Interviewer: The target is small ribosomal subunit protein bS20 from Gammaproteobacteria.

Target sequence: MANTAQARKRVRQADTRRLRNMSQNSSMRTIIKKFNKMIESNMIKEAKEFFTDVVKKVDTMVTKKLIHLNRASRLKSRLSKKLAAHSSK

Starting nanobody, numbered sequentially along the chain: QVQLVESGGRLVQTGGSLRLSCAASGDVSIIADMGWFRQAPGKEREFVAAIEVQFELTYYADSVAGRFTISRDNAKNTVALQMNSLKPEDTAIYYCAALRDPSKDDRYDYWGQGTQVTVSS

All structures and binding effects here are predicted by computation, not measured.

What does mutating the binder's aspartate 106 to isoleucine, in CDR3, do?

Designer: It is predicted to destabilize the complex. Asp106 forms a salt bridge with the target's Arg74, which uncharged isoleucine cannot do, and the variant has no reliable binding pose. The starting design remains the current lead.

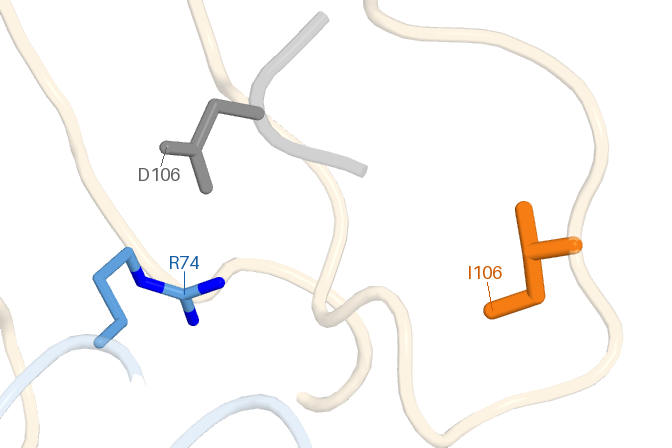
Aspartate 106 to isoleucine near Arg74, overlaid on the earlier pose, with the old side chain gray, the new one orange and target residues blue. Only one of the repeated predictions is pictured each time, with dashes for its possible hydrogen bonds; a bond that most other predictions lack is treated as absent in the text.

Interviewer: What about phenylalanine 55 to tyrosine in CDR2, with serine 103 to asparagine in CDR3?

Designer: The prediction is about level, so neither is kept. Phe55 lies against the target's helical Met28, Arg29, Ile32, Met61 and Leu75. Tyrosine retains all but Met61 and adds a hydrogen bond to Asn25. Asn103 trades a backbone hydrogen bond with the target's Asn70 for contact with His68. The binder also loses Asp101's salt bridge to Arg71 and gains one from Asp106 to Arg78, so gains and losses may cancel.

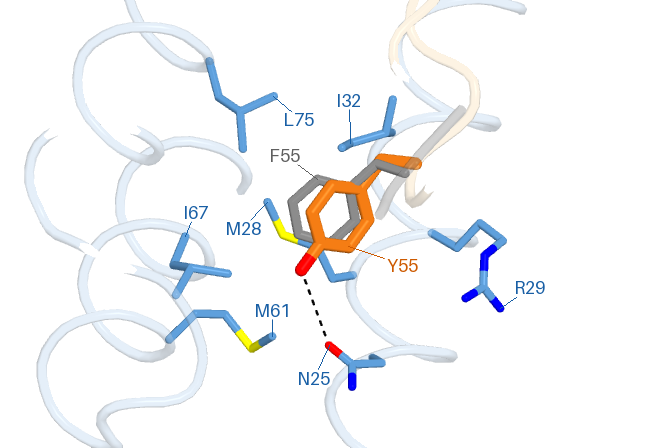
Phenylalanine 55 to tyrosine among the target's Asn25, Met28, Arg29, Ile32, Met61, Ile67 and Leu75.

Interviewer: And alanine 32 to leucine, in CDR1?

Designer: Predicted stability is essentially unchanged, and alanine stays. Ala32 only grazes the target's Arg71 and Arg74. The larger leucine rests against Arg71, but the binder's Leu57 and Asp101 lose packing elsewhere, perhaps offsetting that.

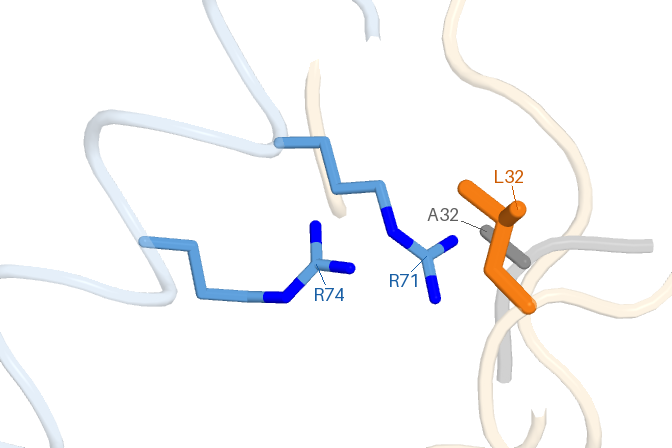
Alanine 32 to leucine beside the target's Arg71 and Arg74.

Interviewer: How do valine 53 to isoleucine and aspartate 101 to serine fare together?

Designer: They come out behind in the prediction, with no dependable pose. Val53 in CDR2 hardly reaches the target's Arg71, whereas Asp101 in CDR3 lies against it and pairs with its charge. Losing that salt bridge is a plausible cause, though the pair cannot be separated.

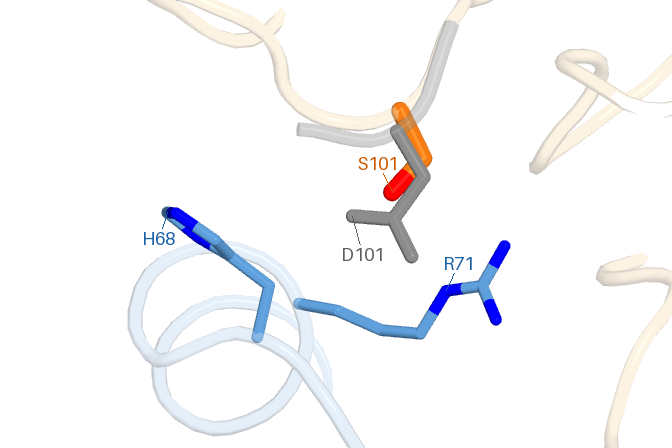
Aspartate 101 to serine near the target's His68 and Arg71.

Interviewer: Take tyrosine 59 to glutamate with aspartate 101 to tyrosine.

Designer: The pair is predicted to destabilize the complex, leaving its arrangement uncertain. Tyr59 in CDR2 both contacts and hydrogen-bonds to the target's Arg78. Glutamate suits arginine's charge but lacks the ring, while tyrosine at 101 removes Arg71's acidic partner. Either could matter.

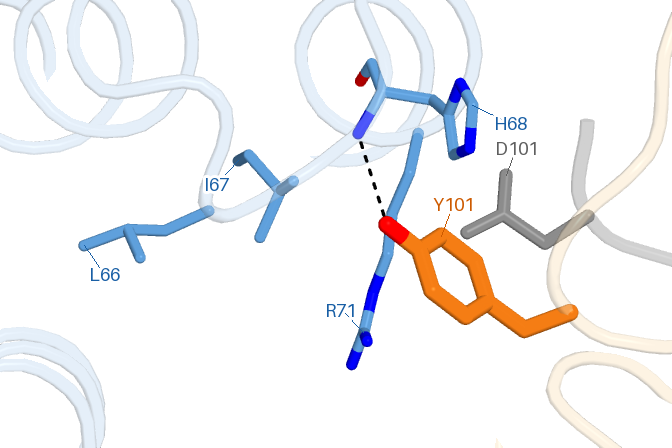
Aspartate 101 to tyrosine near the target's Leu66, Ile67, His68 and Arg71.

Interviewer: What happens with isoleucine 31 to arginine and leucine 99 to lysine?

Designer: This variant falls behind in the prediction and has no trustworthy pose. Ile31 in CDR1 skims the target's Arg71, and Leu99 in CDR3 leans on Arg74. Adding positive charge beside those arginines probably causes repulsion.

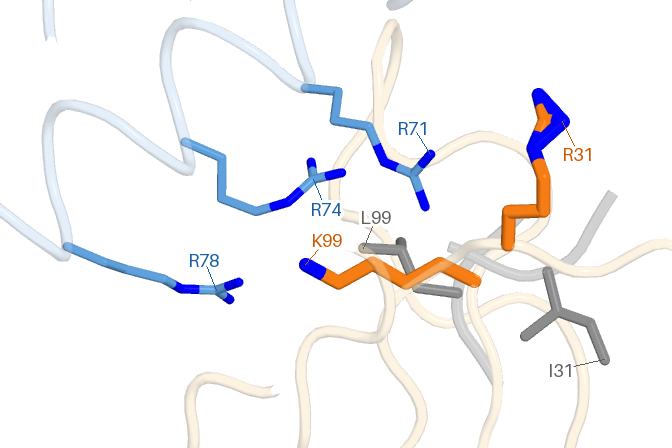
Leucine 99 to lysine and isoleucine 31 to arginine, overlaid on the earlier pose near the target's Arg71, Arg74 and Arg78.

Interviewer: And aspartate 33 to serine with tyrosine 59 to asparagine?

Designer: Destabilization is predicted, with no clear placement for the binder. Both original residues hold the target's Arg78, Asp33 in CDR1 by a salt bridge and Tyr59 by packing and a hydrogen bond. The small, neutral replacements supply neither charge nor ring, which may loosen that hold.

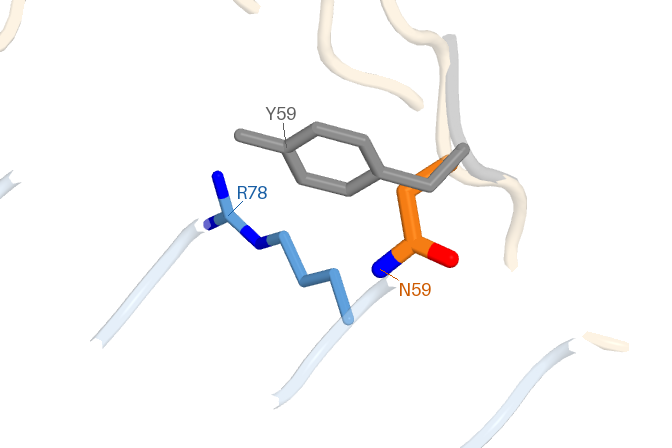
Tyrosine 59 to asparagine, overlaid on the earlier pose beside the target's Arg78.

Interviewer: What about alanine 32 to aspartate with phenylalanine 55 to methionine?

Designer: They come out behind in the prediction, and the pose is unreliable. An acid near the target's Arg71 and Arg74 looks reasonable, but flexible methionine may fill the patch around Met28 and Leu75 less well than a ring. Neither mutation is isolated here.

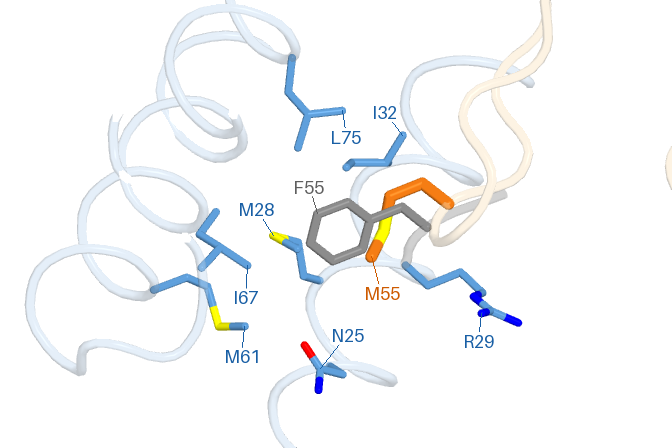
Phenylalanine 55 to methionine among the target's Asn25, Met28, Arg29, Ile32, Met61, Ile67 and Leu75.

Interviewer: Suppose leucine 57 goes to threonine and leucine 99 to isoleucine.

Designer: The complex is predicted to be less stable, without a settled pose. Leu57 in CDR2 meets the target's Leu79, and Leu99 meets Arg74. Both replacements branch close to the backbone, and threonine is also shorter and more polar, so packing may suffer.

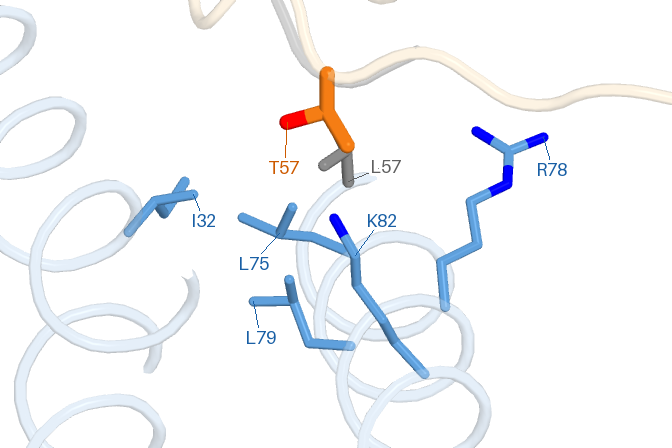
Leucine 57 to threonine, overlaid on the earlier pose near the target's Ile32, Leu75, Arg78, Leu79 and Lys82.

Interviewer: What does phenylalanine 55 to leucine do alone?

Designer: It is predicted to destabilize the complex, and no convincing pose emerges. Leucine is still hydrophobic, so the target's patch around Met28, Ile32 and Leu75 seems to need the broad face of an aromatic ring.

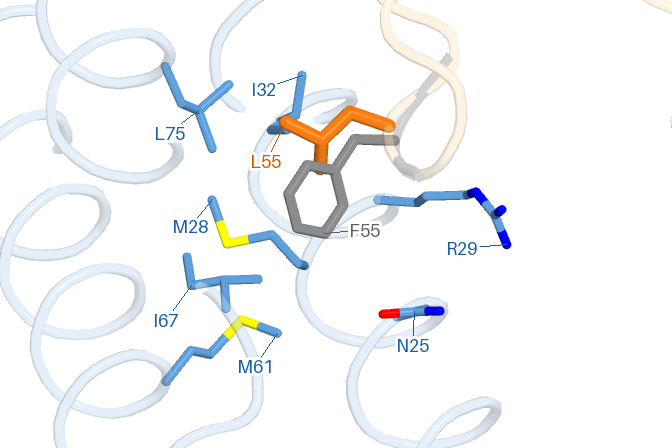
Phenylalanine 55 to leucine, overlaid on the earlier pose near the target's Met28, Ile32 and Leu75.

Interviewer: And aspartate 33 to proline with lysine 104 to glycine?

Designer: That variant lands behind in the prediction, its pose uncertain. Proline cannot form Asp33's salt bridge with the target's Arg78, while Lys104 in CDR3 only brushes Asn70. Both mutations could also alter loop shape. The current lead is still the starting design.

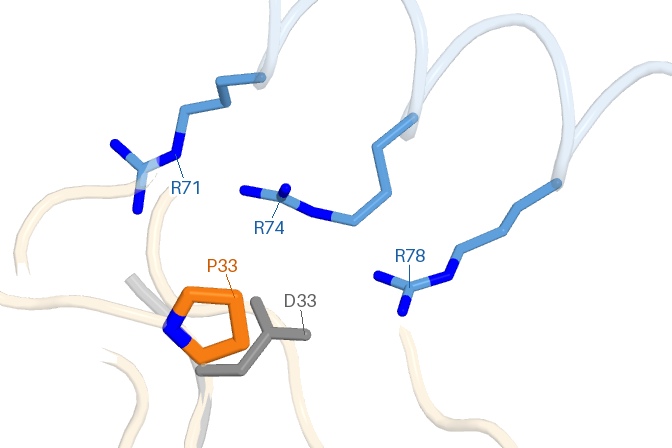
Aspartate 33 to proline, overlaid on the earlier pose near the target's Arg71, Arg74 and Arg78.

Interviewer: How about threonine 58 to proline with proline 102 to arginine?

Designer: They come out ahead in the prediction, and both enter the current lead. Position 58 in CDR2 makes no lasting contact either way. In CDR3, Arg102 keeps proline's contact with the target's loop residue His68, adding a hydrogen bond to it and a backbone hydrogen bond with Asn70. The binder's Asp101 and Ser103 gain backbone hydrogen bonds with Arg74, although Asp106 loses its salt bridge there. The new bonds may explain the gain, but Pro58 could contribute through loop shape.

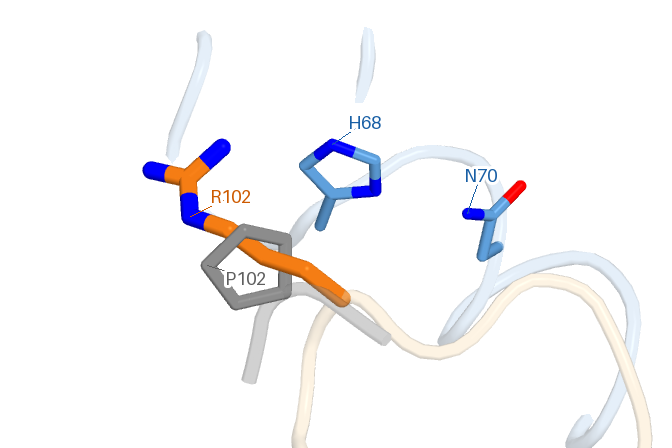
Proline 102 to arginine beside the target's His68 and Asn70.

Interviewer: What does aspartate 101 to glutamate do?

Designer: It is predicted to stabilize the complex and is carried forward. Glu101 preserves the salt bridge with the target's Arg71 and the backbone hydrogen bond with Arg74, while its packing shifts from Arg71 to His68. The extra carbon apparently lets it reach the loop without giving up the charge pair.

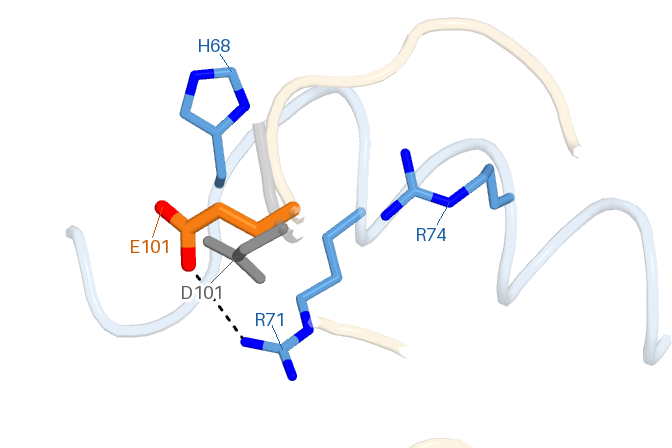
Aspartate 101 to glutamate among the target's His68, Arg71 and Arg74.

Interviewer: And phenylalanine 55 to tyrosine with leucine 57 to phenylalanine?

Designer: This variant comes out far ahead in the prediction and becomes the current lead. Leu57 had by now been touching only the target's Ile32, whereas Phe57 spreads across Ile32, Asn36, Leu75, Arg78, Leu79 and Lys82. Tyr55 hydrogen-bonds to Asn25 and stays in the hydrophobic patch, gaining Arg29 and Ile32 but leaving Met61. The larger surface covered by Phe57 is a likely contributor, although neither mutation appears alone.

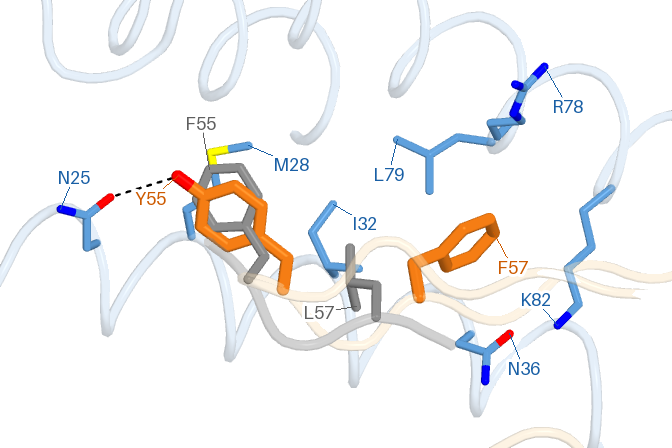
Phenylalanine 55 to tyrosine and leucine 57 to phenylalanine against the target's Asn25, Met28, Ile32, Asn36, Arg78, Leu79 and Lys82.

Interviewer: What about alanine 32 to threonine, leucine 99 to alanine and tyrosine 108 to tryptophan?

Designer: Together they are predicted to stabilize the complex, so all three are kept. Thr32 still rests on the target's Arg71, exchanging a backbone hydrogen bond there for a hydrogen bond to Arg74. Ala99 gives up leucine's contact with Arg74, and the binder's Asp33 gains a salt bridge to it, so the smaller residue may make room for polar partners. Trp108 in CDR3 just grazes Arg78, where tyrosine made no stable contact. Their individual shares are unknown.

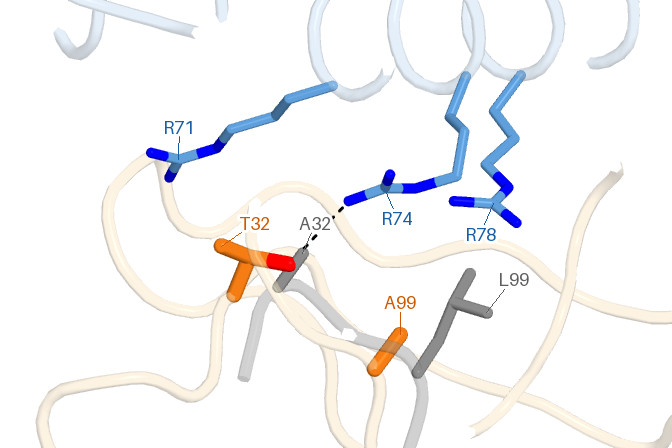
Alanine 32 to threonine and leucine 99 to alanine near the target's Arg71, Arg74 and Arg78.

Interviewer: Consider threonine 32 to isoleucine, aspartate 33 to glutamate and phenylalanine 57 to tyrosine.

Designer: They are predicted to destabilize the complex greatly, with no credible pose, and are dropped. Isoleucine lacks Thr32's hydroxyl for bonding to the target's Arg74, glutamate may be too long for Asp33's salt bridge, and tyrosine brings a polar group toward Ile32 and Leu79. Any could be responsible.

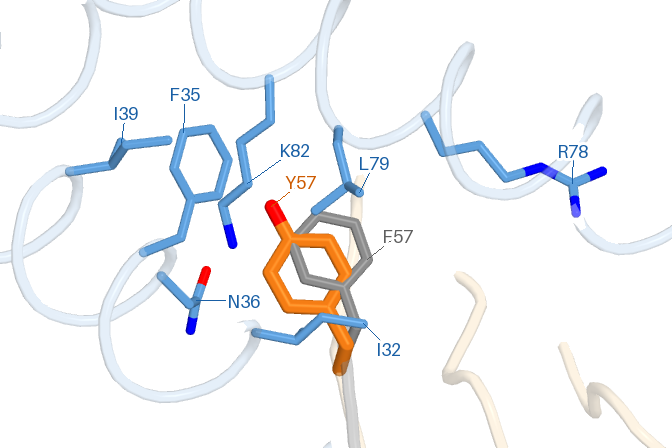
Phenylalanine 57 to tyrosine, overlaid on the earlier pose near the target's Ile32, Phe35, Asn36, Ile39 and Leu79.

Interviewer: And glutamate 52 to tyrosine with aspartate 106 to glutamine?

Designer: The pair comes out far behind in the prediction and is not kept. Glu52 in CDR2 forms a salt bridge with the target's Arg71, and Asp106 now forms one with Arg78. With both charges gone, the binder sits differently: Tyr52 makes no consistent contact, and Gln106 lies against the target's Arg20 and Leu66. Those acids probably help set the orientation.

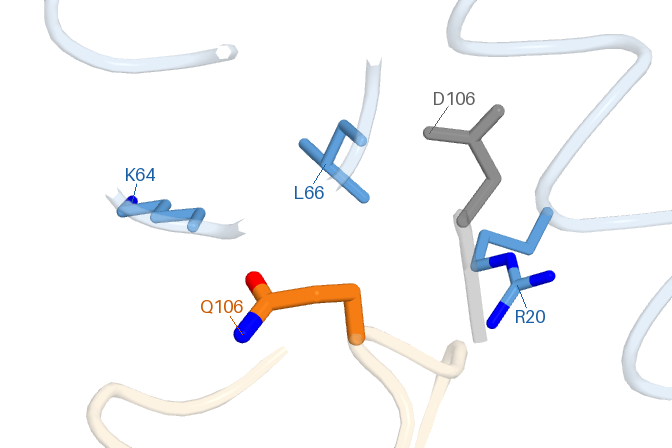
Aspartate 106 to glutamine near the target's Arg20, Lys64 and Leu66, with the old binder overlaid on the new pose.

Interviewer: Which design is best overall?

Designer: The current lead, which is far ahead of the start in the prediction and has a confidently modelled interface. It carries Thr32, Tyr55, Phe57, Pro58, Ala99, Glu101, Arg102 and Trp108.

Its sequence is: QVQLVESGGRLVQTGGSLRLSCAASGDVSIITDMGWFRQAPGKEREFVAAIEVQYEFPYYADSVAGRFTISRDNAKNTVALQMNSLKPEDTAIYYCAAARERSKDDRWDYWGQGTQVTVSS

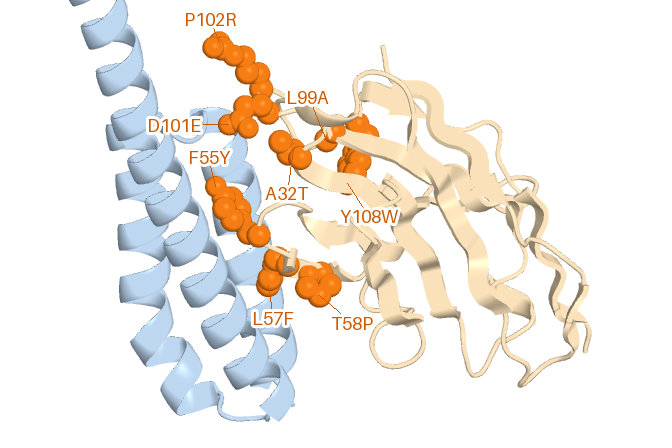
The final complex, with the target pale blue, the binder pale orange and side chains that differ from the start as orange spheres.

Interviewer: What does this target want from a binder?

Designer: The predictions favor acids facing its helical arginines: the binder's Glu52 and Glu101 at Arg71, Asp33 at Arg74, and Asp106 at Arg78. They also favor aromatic rings in CDR2, with Tyr55 over the target's Met28, Ile32 and Leu75, Phe57 over Ile32 and Leu79, and Tyr59 against Arg78. Polar binder residues complete the interface: Gln54 bonds to Asn25 and Arg71, Thr32 to Arg74, and Glu101 and Arg102 engage the His68 loop.

They disfavor replacing the ring at 55 with an aliphatic chain and, mostly on evidence from combined mutations, neutralizing those acids or putting positive charge at 31 and 99. Positive charge is accommodated at 102, where it meets the target's histidine and asparagine.